Tuning a helical minibinder against a bacterial nucleoid-associated protein

The target is a bacterial nucleoid-associated protein, or possibly one domain of it, with this sequence: MANMFEMLKQAGQIKKQAGRFQKVLASKICEVSSPDGKISIKVNGKMELLGIDISPDLLLPENKTKLEKMLLHTWQLAQKEIEKIIQEETKNILGDFGNLPF

The site runs mostly along the target's helices, where hydrophobic side chains mix with lysines, glutamines and glutamate. The starting design is a 94-residue minibinder that lays two helices against it: RREELRQLRASRRDLKELIREIKSLERRFDRFQRRQEREARRNGGGGIELRLLSLRRRQTRRKFRAFIRFLERFLEQFEEEEEEVEEEVEEEEA

Predicted complex (target, then binder):
């Protein structure tokens, strides 16, 4: 058997699947809102923050502490959702490599 | 042959880049999950919640490291084949 040609083929397959994994992660966009809906945060599966939306009525000076607490809480919720996506896609992609110990 | 050697060298560079990218992603996820554990401890969390966060982090890390080890072993075999082809090209040019 020609080891060189088979290894080039396997390398191409590995690169294609790993590239798909990274592309799928980047394409998984999660938008999470605070319980009252006044703050939303958009994050992708590579943990990149894509956007923050804040209701104008929270932009008043008396709401500073509330806004800060709500932002932190909403960010933590978004990170939990992203972790689920990472676990699912790691399982999906790495399971395609057959007898790997995943 | 020289064309085959060029294909091997290009693929080796791509594999090395891939390993670096996967390692970088694993480090980012590990940092994120460790932060979640620190936040849980700081907020008086303990017992079951902290154990679950730790288990998830270890599971994710285990999967990434197994994949990285597979890639590194494959790269080693690939480099051995590249060396054999390099010797063949040198003999043909002699």
């Amino acid at each position: 058997m020609a080891n060189m040609f088979e290894m080039l083929k396997q390398a191409g397959q590995i690169k294609k699947q790993a590239g798909r994994f990274q592309k799928v992660l980047a394409s998984k966009i999660c938008e999470v809102s605070s319980p009252d809906g006044k703050i939303s945060i958009k994050v992708n599966g590579k943990m990149e923050l894509l956007g923050i939306d804040i209701s104008p009525d929270l932009l008043l000076p008396e709401n500073k502490t509330k806004l800060e607490k709500m932002l932190l809480h909403t960010w933590q919720l978004a990170q939990k959702e992203i972790e689920k996506i990472i676990q699912e896609e790691t399982k999906n992609i790495l399971g395609d490599f057959g007898n790997l110990p995943f | 042959r020289r064309e085959e050697l060029r294909q091997l060298r290009a693929s080796r560079r791509d594999l090395k880049e891939l390993i670096r990218e996967i390692k970088s992603l694993e480090r980012r996820f590990d940092r994120f999950q460790r932060r979640q554990e620190r936040e849980a401890r700081r907020n008086g969390g303990g017992g079951i919640e902290l154990r679950l966060l730790s288990l998830r982090r270890r599971q994710t890390r285990r999967k990434f490291r197994a994949f990285i080890r597979f890639l590194e072993r494959f790269l080693e075999q690939f480099e051995e084949e590249e060396e054999e082809v390099e010797e063949e090209v040198e003999e043909e040019e002699a």

All structures and binding effects here come from computation, and none is measured. Each round mutates the baseline, the best design so far, and is compared with it.

Problem 1. What happens when the binder changes arginine 28 to lysine, leucine 71 to tyrosine and glutamine 77 to arginine?

Solution. These mutations are predicted to diminish binding, so the starting design remains the baseline. On the binder's second helix, Tyr71 rests against target Ile14, which leucine only grazes. Binder positions 28 and 77 stay marginal, and the contacts do not explain the decline.

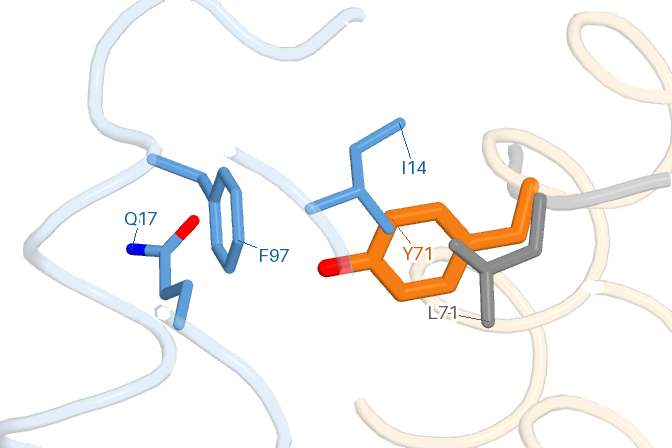
Leucine 71 to tyrosine, with the old side chain gray, the new one orange, and target Ile14, Gln17 and Phe97 blue. Only one of the repeated predictions is pictured each time, with dashes for its possible hydrogen bonds; the text goes by what most predictions agree on, which may be fewer bonds.

Problem 2. How does the binder fare with leucine 25 to isoleucine, arginine 28 to tyrosine and phenylalanine 74 to methionine?

Solution. Predicted binding diminishes sharply, and the baseline stays. No reliable bound arrangement emerges. In the baseline, binder Leu25 meets target Phe21, while binder Phe74 nestles among target Met7, Gln10, Ala11 and Ile14. Both replacements are hydrophobic, so shape may matter, though Tyr28 could also contribute.

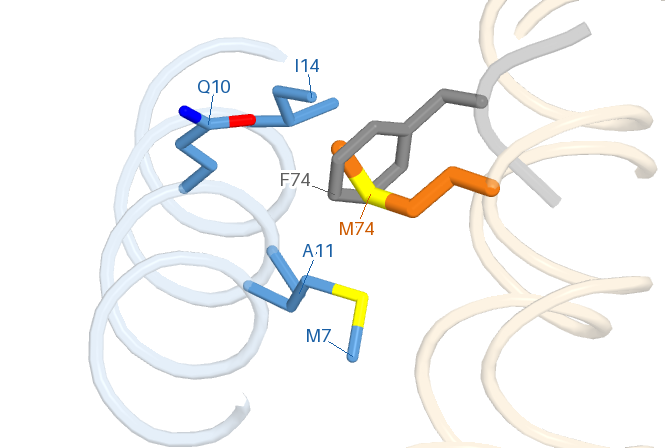
Phenylalanine 74 to methionine, beside target Met7, Gln10, Ala11 and Ile14.

Problem 3. What follows from arginine 56 to tyrosine and phenylalanine 74 to asparagine, both on the binder's second helix?

Solution. The pair is predicted to diminish binding greatly and is dropped. The variant cannot be placed with confidence. Binder Arg56 only brushes target Glu83 and Gln87, whereas Phe74 is closely packed. A small, polar asparagine would plausibly fill that space poorly, but its effect is not isolated.

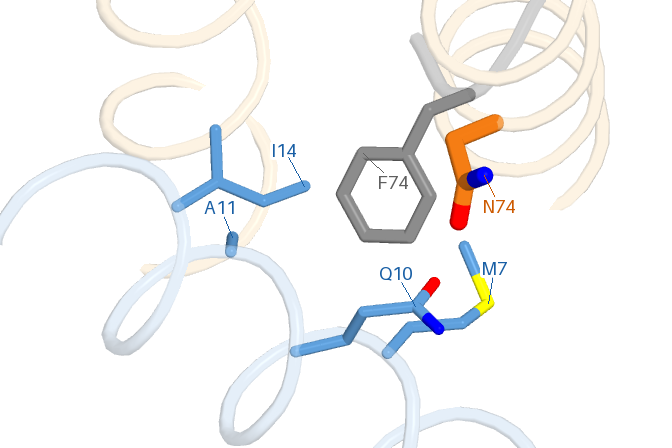
Phenylalanine 74 to asparagine, with target Met7, Gln10, Ala11 and Ile14.

Problem 4. What is the effect of glutamate 4 to leucine, glutamine 7 to arginine and lysine 63 to leucine?

Solution. Predicted binding is about unchanged, and the baseline stands. Binder position 4 trades target Met4 for Phe5, while position 7 keeps target Leu8. Binder Leu63 retains target Leu94 and adds Thr90 and Lys91, yet the set brings no net benefit.

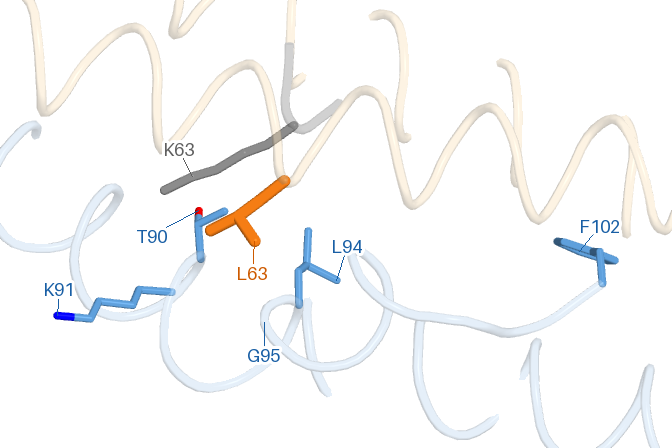
Lysine 63 to leucine, near target Thr90, Lys91 and Leu94.

Problem 5. How do glutamate 21 to tyrosine and arginine 56 to lysine affect the binder?

Solution. They are predicted to diminish binding and are set aside. Binder Glu21 hydrogen-bonds to target Gln22, while tyrosine instead leans on target Phe21 and Gln22. The binder shifts, separating its Phe29 from target Ile86 and its Phe32 from target Met47. Those hydrophobic losses may outweigh the new contacts.

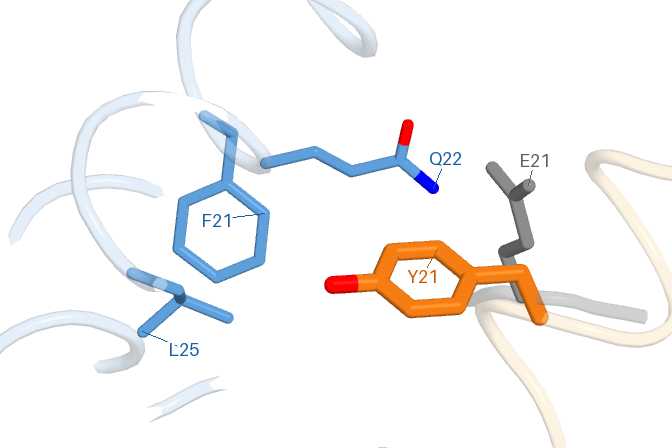
Glutamate 21 to tyrosine near target Phe21, Gln22 and Leu25, with the old binder overlaid on the new pose.

Problem 6. What comes of glutamate 4 to valine, phenylalanine 32 to arginine and phenylalanine 74 to histidine?

Solution. Binding is predicted to diminish steeply, so none is kept. No trustworthy complex is found. In the baseline, binder Phe32 lies against target Met47, Gln79 and Glu83. Making both it and Phe74 more polar probably disturbs two separate patches of packing.

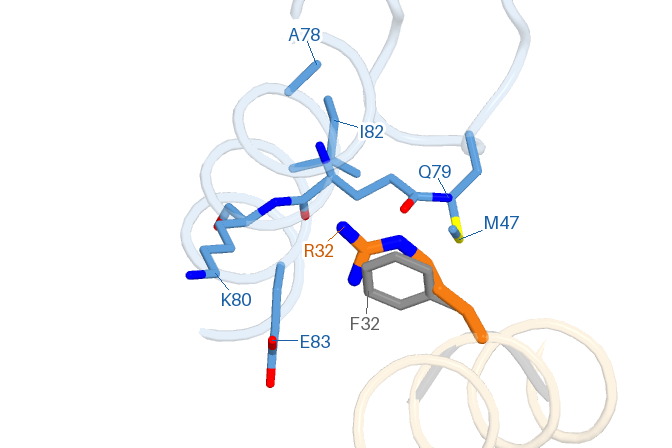
Phenylalanine 32 to arginine near target Met47, Gln79, Ile82 and Glu83, with the variant overlaid on the earlier pose.

Problem 7. Where do leucine 18 to aspartate, lysine 63 to threonine and phenylalanine 70 to serine leave the design?

Solution. The set is predicted to diminish binding and is discarded. Binder Phe70 covers target Ile14 and Leu100, but the short serine merely skims Phe102. Binder Asp18 brings a charge against nonpolar target Ala18, and the salt bridge from binder Asp14 to target Lys15 disappears. Any of these could contribute.

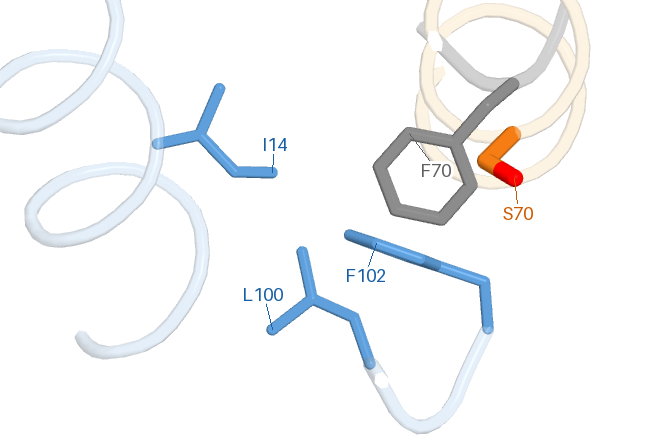
Phenylalanine 70 to serine, with target Ile14, Leu100 and Phe102.

Problem 8. What if the binder takes serine 11 to tryptophan, arginine 56 to asparagine and lysine 63 to leucine?

Solution. Predicted binding is greatly diminished, and the baseline holds. The binder's placement becomes uncertain. Its Ser11 lightly touches target Leu8 and Ala11, where tryptophan may be too bulky. Binder Leu63 is tolerated in round 4, which points toward the other two mutations without separating them.

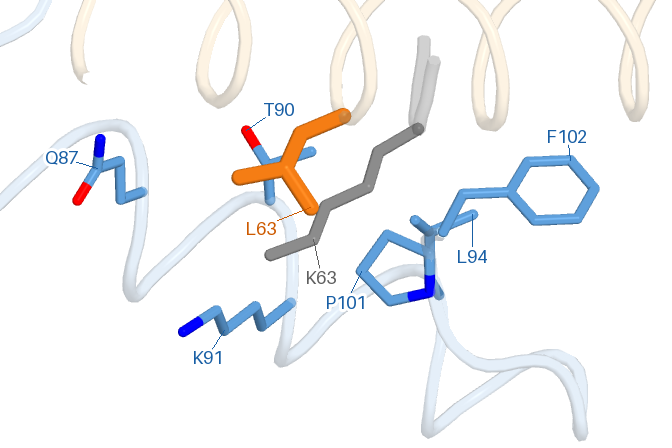
Lysine 63 to leucine, among target Gln87, Thr90, Lys91 and Leu94.

Problem 9. How does the design respond to phenylalanine 29 to arginine, glutamate 39 to lysine and glutamate 81 to lysine?

Solution. This combination is predicted to diminish binding and is not adopted. Binder position 29 loses target Met47, keeping Ile86 and adding Thr90. Binder Lys39 sits near target Lys80, which may repel it. Binder Lys81 still meets target Met4 and Met7 but lacks glutamate's hydrogen bond to the Met4 backbone.

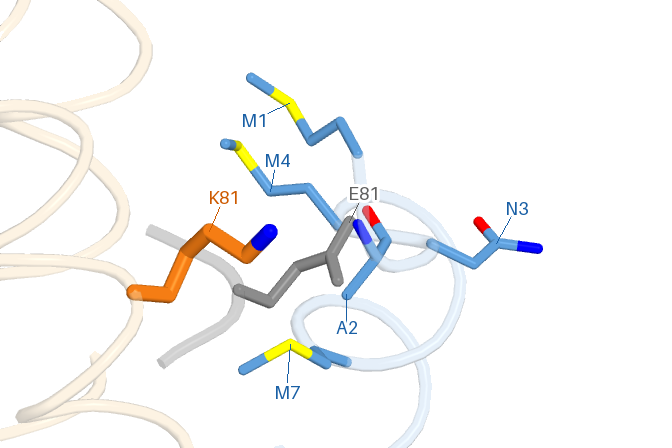
Glutamate 81 to lysine, beside target Asn3, Met4 and Met7.

Problem 10. What do phenylalanine 64 to leucine and phenylalanine 74 to tyrosine do?

Solution. Together they are predicted to diminish binding severely, leaving the baseline in place. There is no dependable complex to inspect. Leucine may fall short of target Phe21, the partner of binder Phe64, or tyrosine's hydroxyl may fit badly around target Met7 and Ile14.

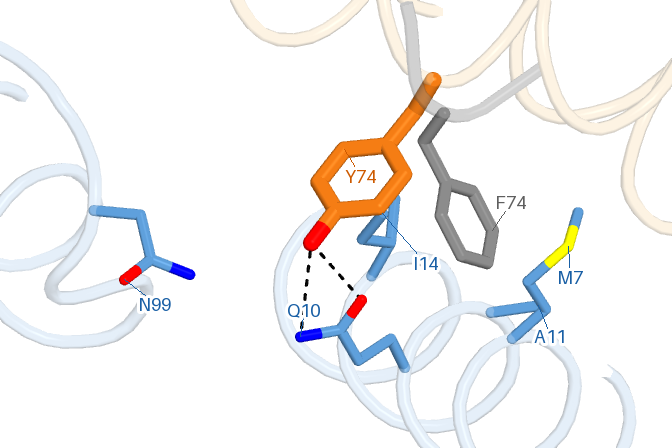
Phenylalanine 74 to tyrosine, near target Met7, Gln10, Ala11 and Ile14.

Problem 11. What results from phenylalanine 32 to histidine, glutamine 33 to arginine and phenylalanine 67 to tryptophan?

Solution. Predicted binding diminishes sharply, and the set is dropped. Binder His32 leaves target Met47 and Gln79 for the polar stretch of Glu83, Lys84 and Gln87. Binder Arg33 loses glutamine's hydrogen bond to Glu83. Binder Trp67 keeps target Phe97 but exchanges Leu94 for Leu100 and Phe102, so both helices may be seated less well.

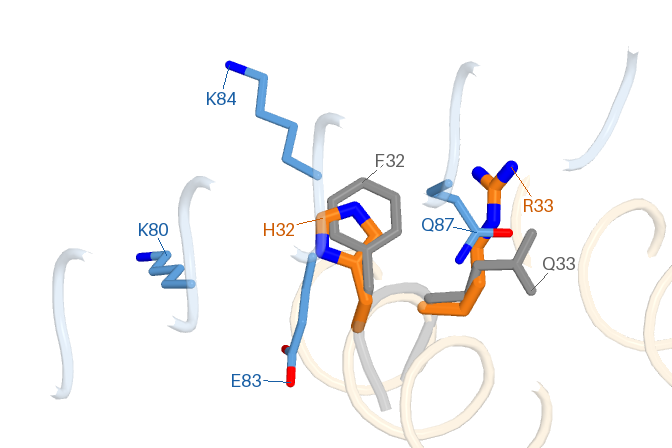
Phenylalanine 32 to histidine and glutamine 33 to arginine near target Lys80, Glu83, Lys84 and Gln87, with the old binder overlaid on the new pose.

Problem 12. How does the binder fare with leucine 25 to phenylalanine and lysine 63 to leucine?

Solution. The pair is predicted to boost binding and enters the baseline. Where binder Leu25 meets target Phe21, the larger ring reaches target Leu25, Lys46, Met47 and Ile86, plausibly filling a mostly hydrophobic hollow. Binder position 63 moves from target Leu94 to Thr90 and Lys91. Binder Glu49 and Arg56 gain salt bridges to target Lys80 and Glu83, respectively. Neither mutation is tested alone, so they share the credit.

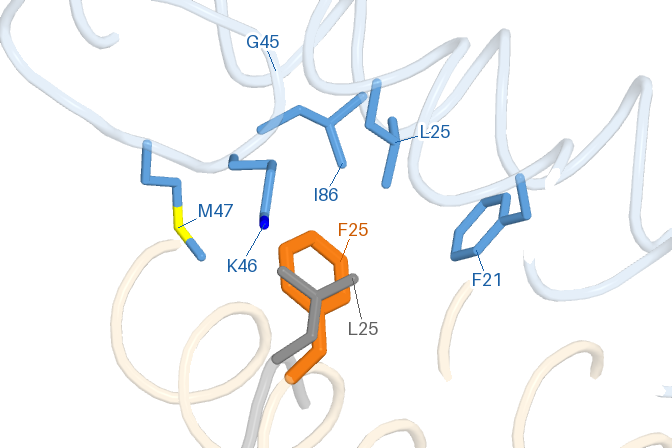
Leucine 25 to phenylalanine, among target Phe21, Leu25, Lys46, Met47 and Ile86.

Problem 13. What happens with phenylalanine 70 to tryptophan and phenylalanine 74 to tryptophan?

Solution. The larger rings are predicted to diminish binding, so the round 12 baseline stays. Binder Trp70 keeps target Ile14 and Phe97 while swapping Phe102 for Leu100. Binder Trp74 loses target Met7 and Ala11, suggesting that it settles less snugly than phenylalanine.

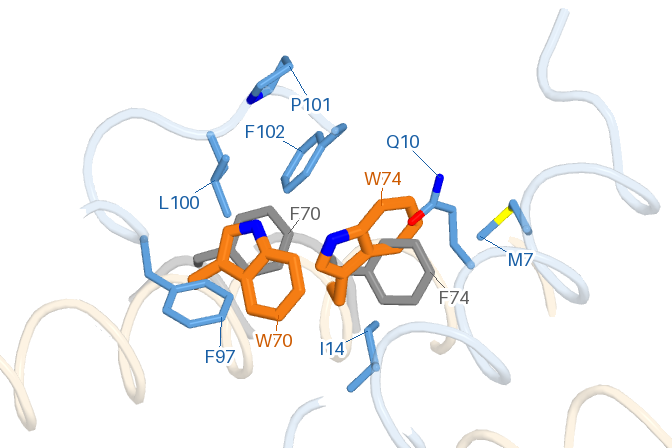
Phenylalanines 70 and 74 to tryptophan, with target Met7, Gln10, Ile14, Phe97 and Leu100.

Problem 14. What is the effect of phenylalanine 32 to lysine and glutamate 49 to alanine?

Solution. Binding is predicted to diminish greatly, and neither is kept. No convincing bound structure emerges. Lysine puts a charge where binder Phe32 lies against target Met47, Gln79, Ile82 and Glu83, and alanine cannot form the salt bridge to target Lys80. Either could be costly.

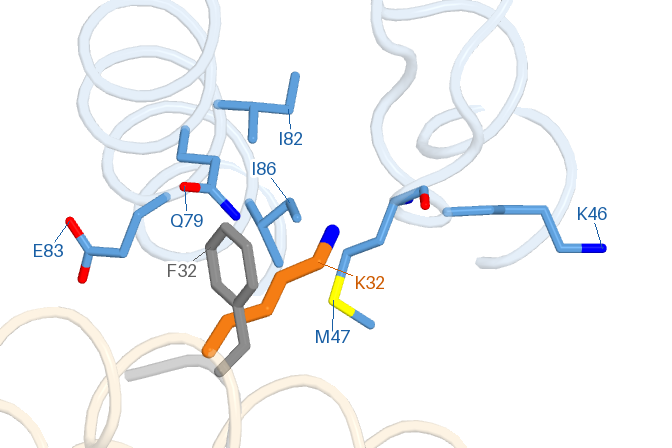
Phenylalanine 32 to lysine near target Met47, Gln79, Ile82 and Glu83, with the variant overlaid on the earlier pose.

Problem 15. What follows from leucine 18 to isoleucine, threonine 60 to isoleucine and phenylalanine 67 to leucine?

Solution. These mutations are predicted to boost binding, and all join the baseline. Binder Ile18 keeps target Ala18 and trades Ile14 for Lys15. Binder Ile60 presses on target Gln87, which threonine only grazes, and binder Leu67 keeps target Phe97 while exchanging Leu94 for Ile93. Elsewhere, binder Leu15, Phe32 and Phe64 gain target Ile14, Trp75 and Ile86, respectively. This hydrophobic packing may outweigh a lost hydrogen bond to target Glu83 and the lost bridge to Lys80.

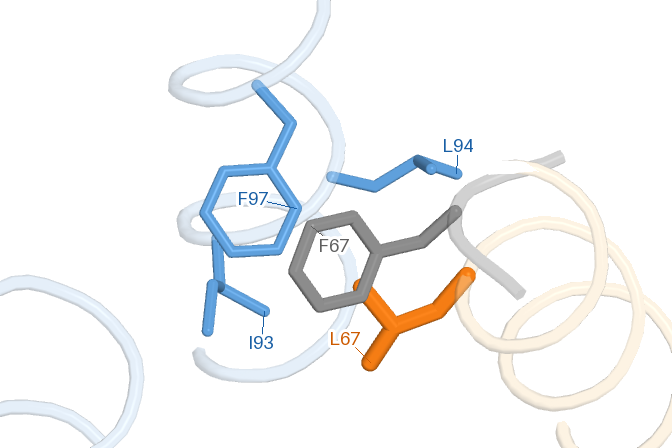
Phenylalanine 67 to leucine, beside target Ile93, Leu94 and Phe97.

Problem 16. What comes of glutamine 7 to methionine, phenylalanine 32 to valine and arginine 38 to glutamate?

Solution. Predicted binding stays about level, and the baseline is retained. Binder Met7 keeps target Leu8, and position 38 makes no lasting contact either way. Binder Val32 holds target Met47 and Gln79 but loses Trp75 and Ile82, while binder Gln33 regains its hydrogen bond to target Glu83. A smaller nonpolar side chain apparently suffices in this setting.

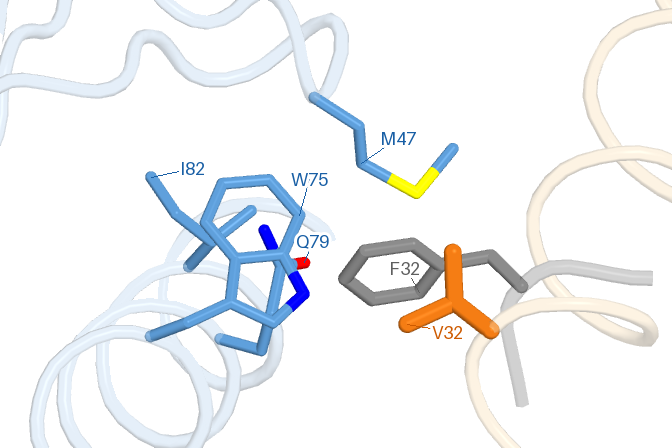
Phenylalanine 32 to valine, with target Met47, Trp75, Gln79 and Ile82.

The best design comes from round 15 and is predicted to bind far better than the start. It carries Ile18, Phe25, Ile60, Leu63 and Leu67: RREELRQLRASRRDLKEIIREIKSFERRFDRFQRRQEREARRNGGGGIELRLLSLRRRQIRRLFRALIRFLERFLEQFEEEEEEVEEEVEEEEA

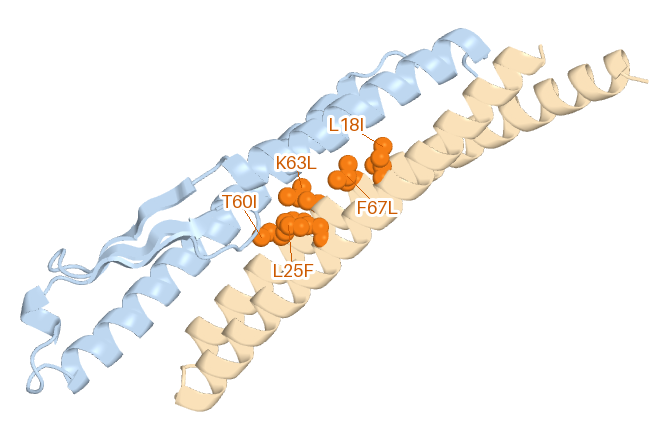
The final complex, with the target pale blue, the binder pale orange and side chains that differ from the start as orange spheres.

Against this target, the predictions favor a closely fitted hydrophobic face on both binder helices. On the first, they favor isoleucine at 18 against target Ala18, and phenylalanines at 25 and 29 around target Met47 and Ile86. Binder position 32 appears to need a nonpolar side chain, either phenylalanine or valine. On the second helix, they favor aliphatic residues at 60, 63 and 67 along target Gln87 to Phe97, and phenylalanine at 70 near target Phe97 and Leu100. Binder Phe74 belongs by target Met7, Ala11 and Ile14 in these models, since every variant replacing it fares worse.

The predictions also favor keeping binder Asp14 paired with target Lys15, and binder Glu81 bonded to the target Met4 backbone. They disfavor polar or charged replacements for the interface phenylalanines, tryptophan at binder positions 11, 67, 70 or 74, and positive charge beside target Lys80. Because every round combines mutations, each of these single-position preferences remains an inference.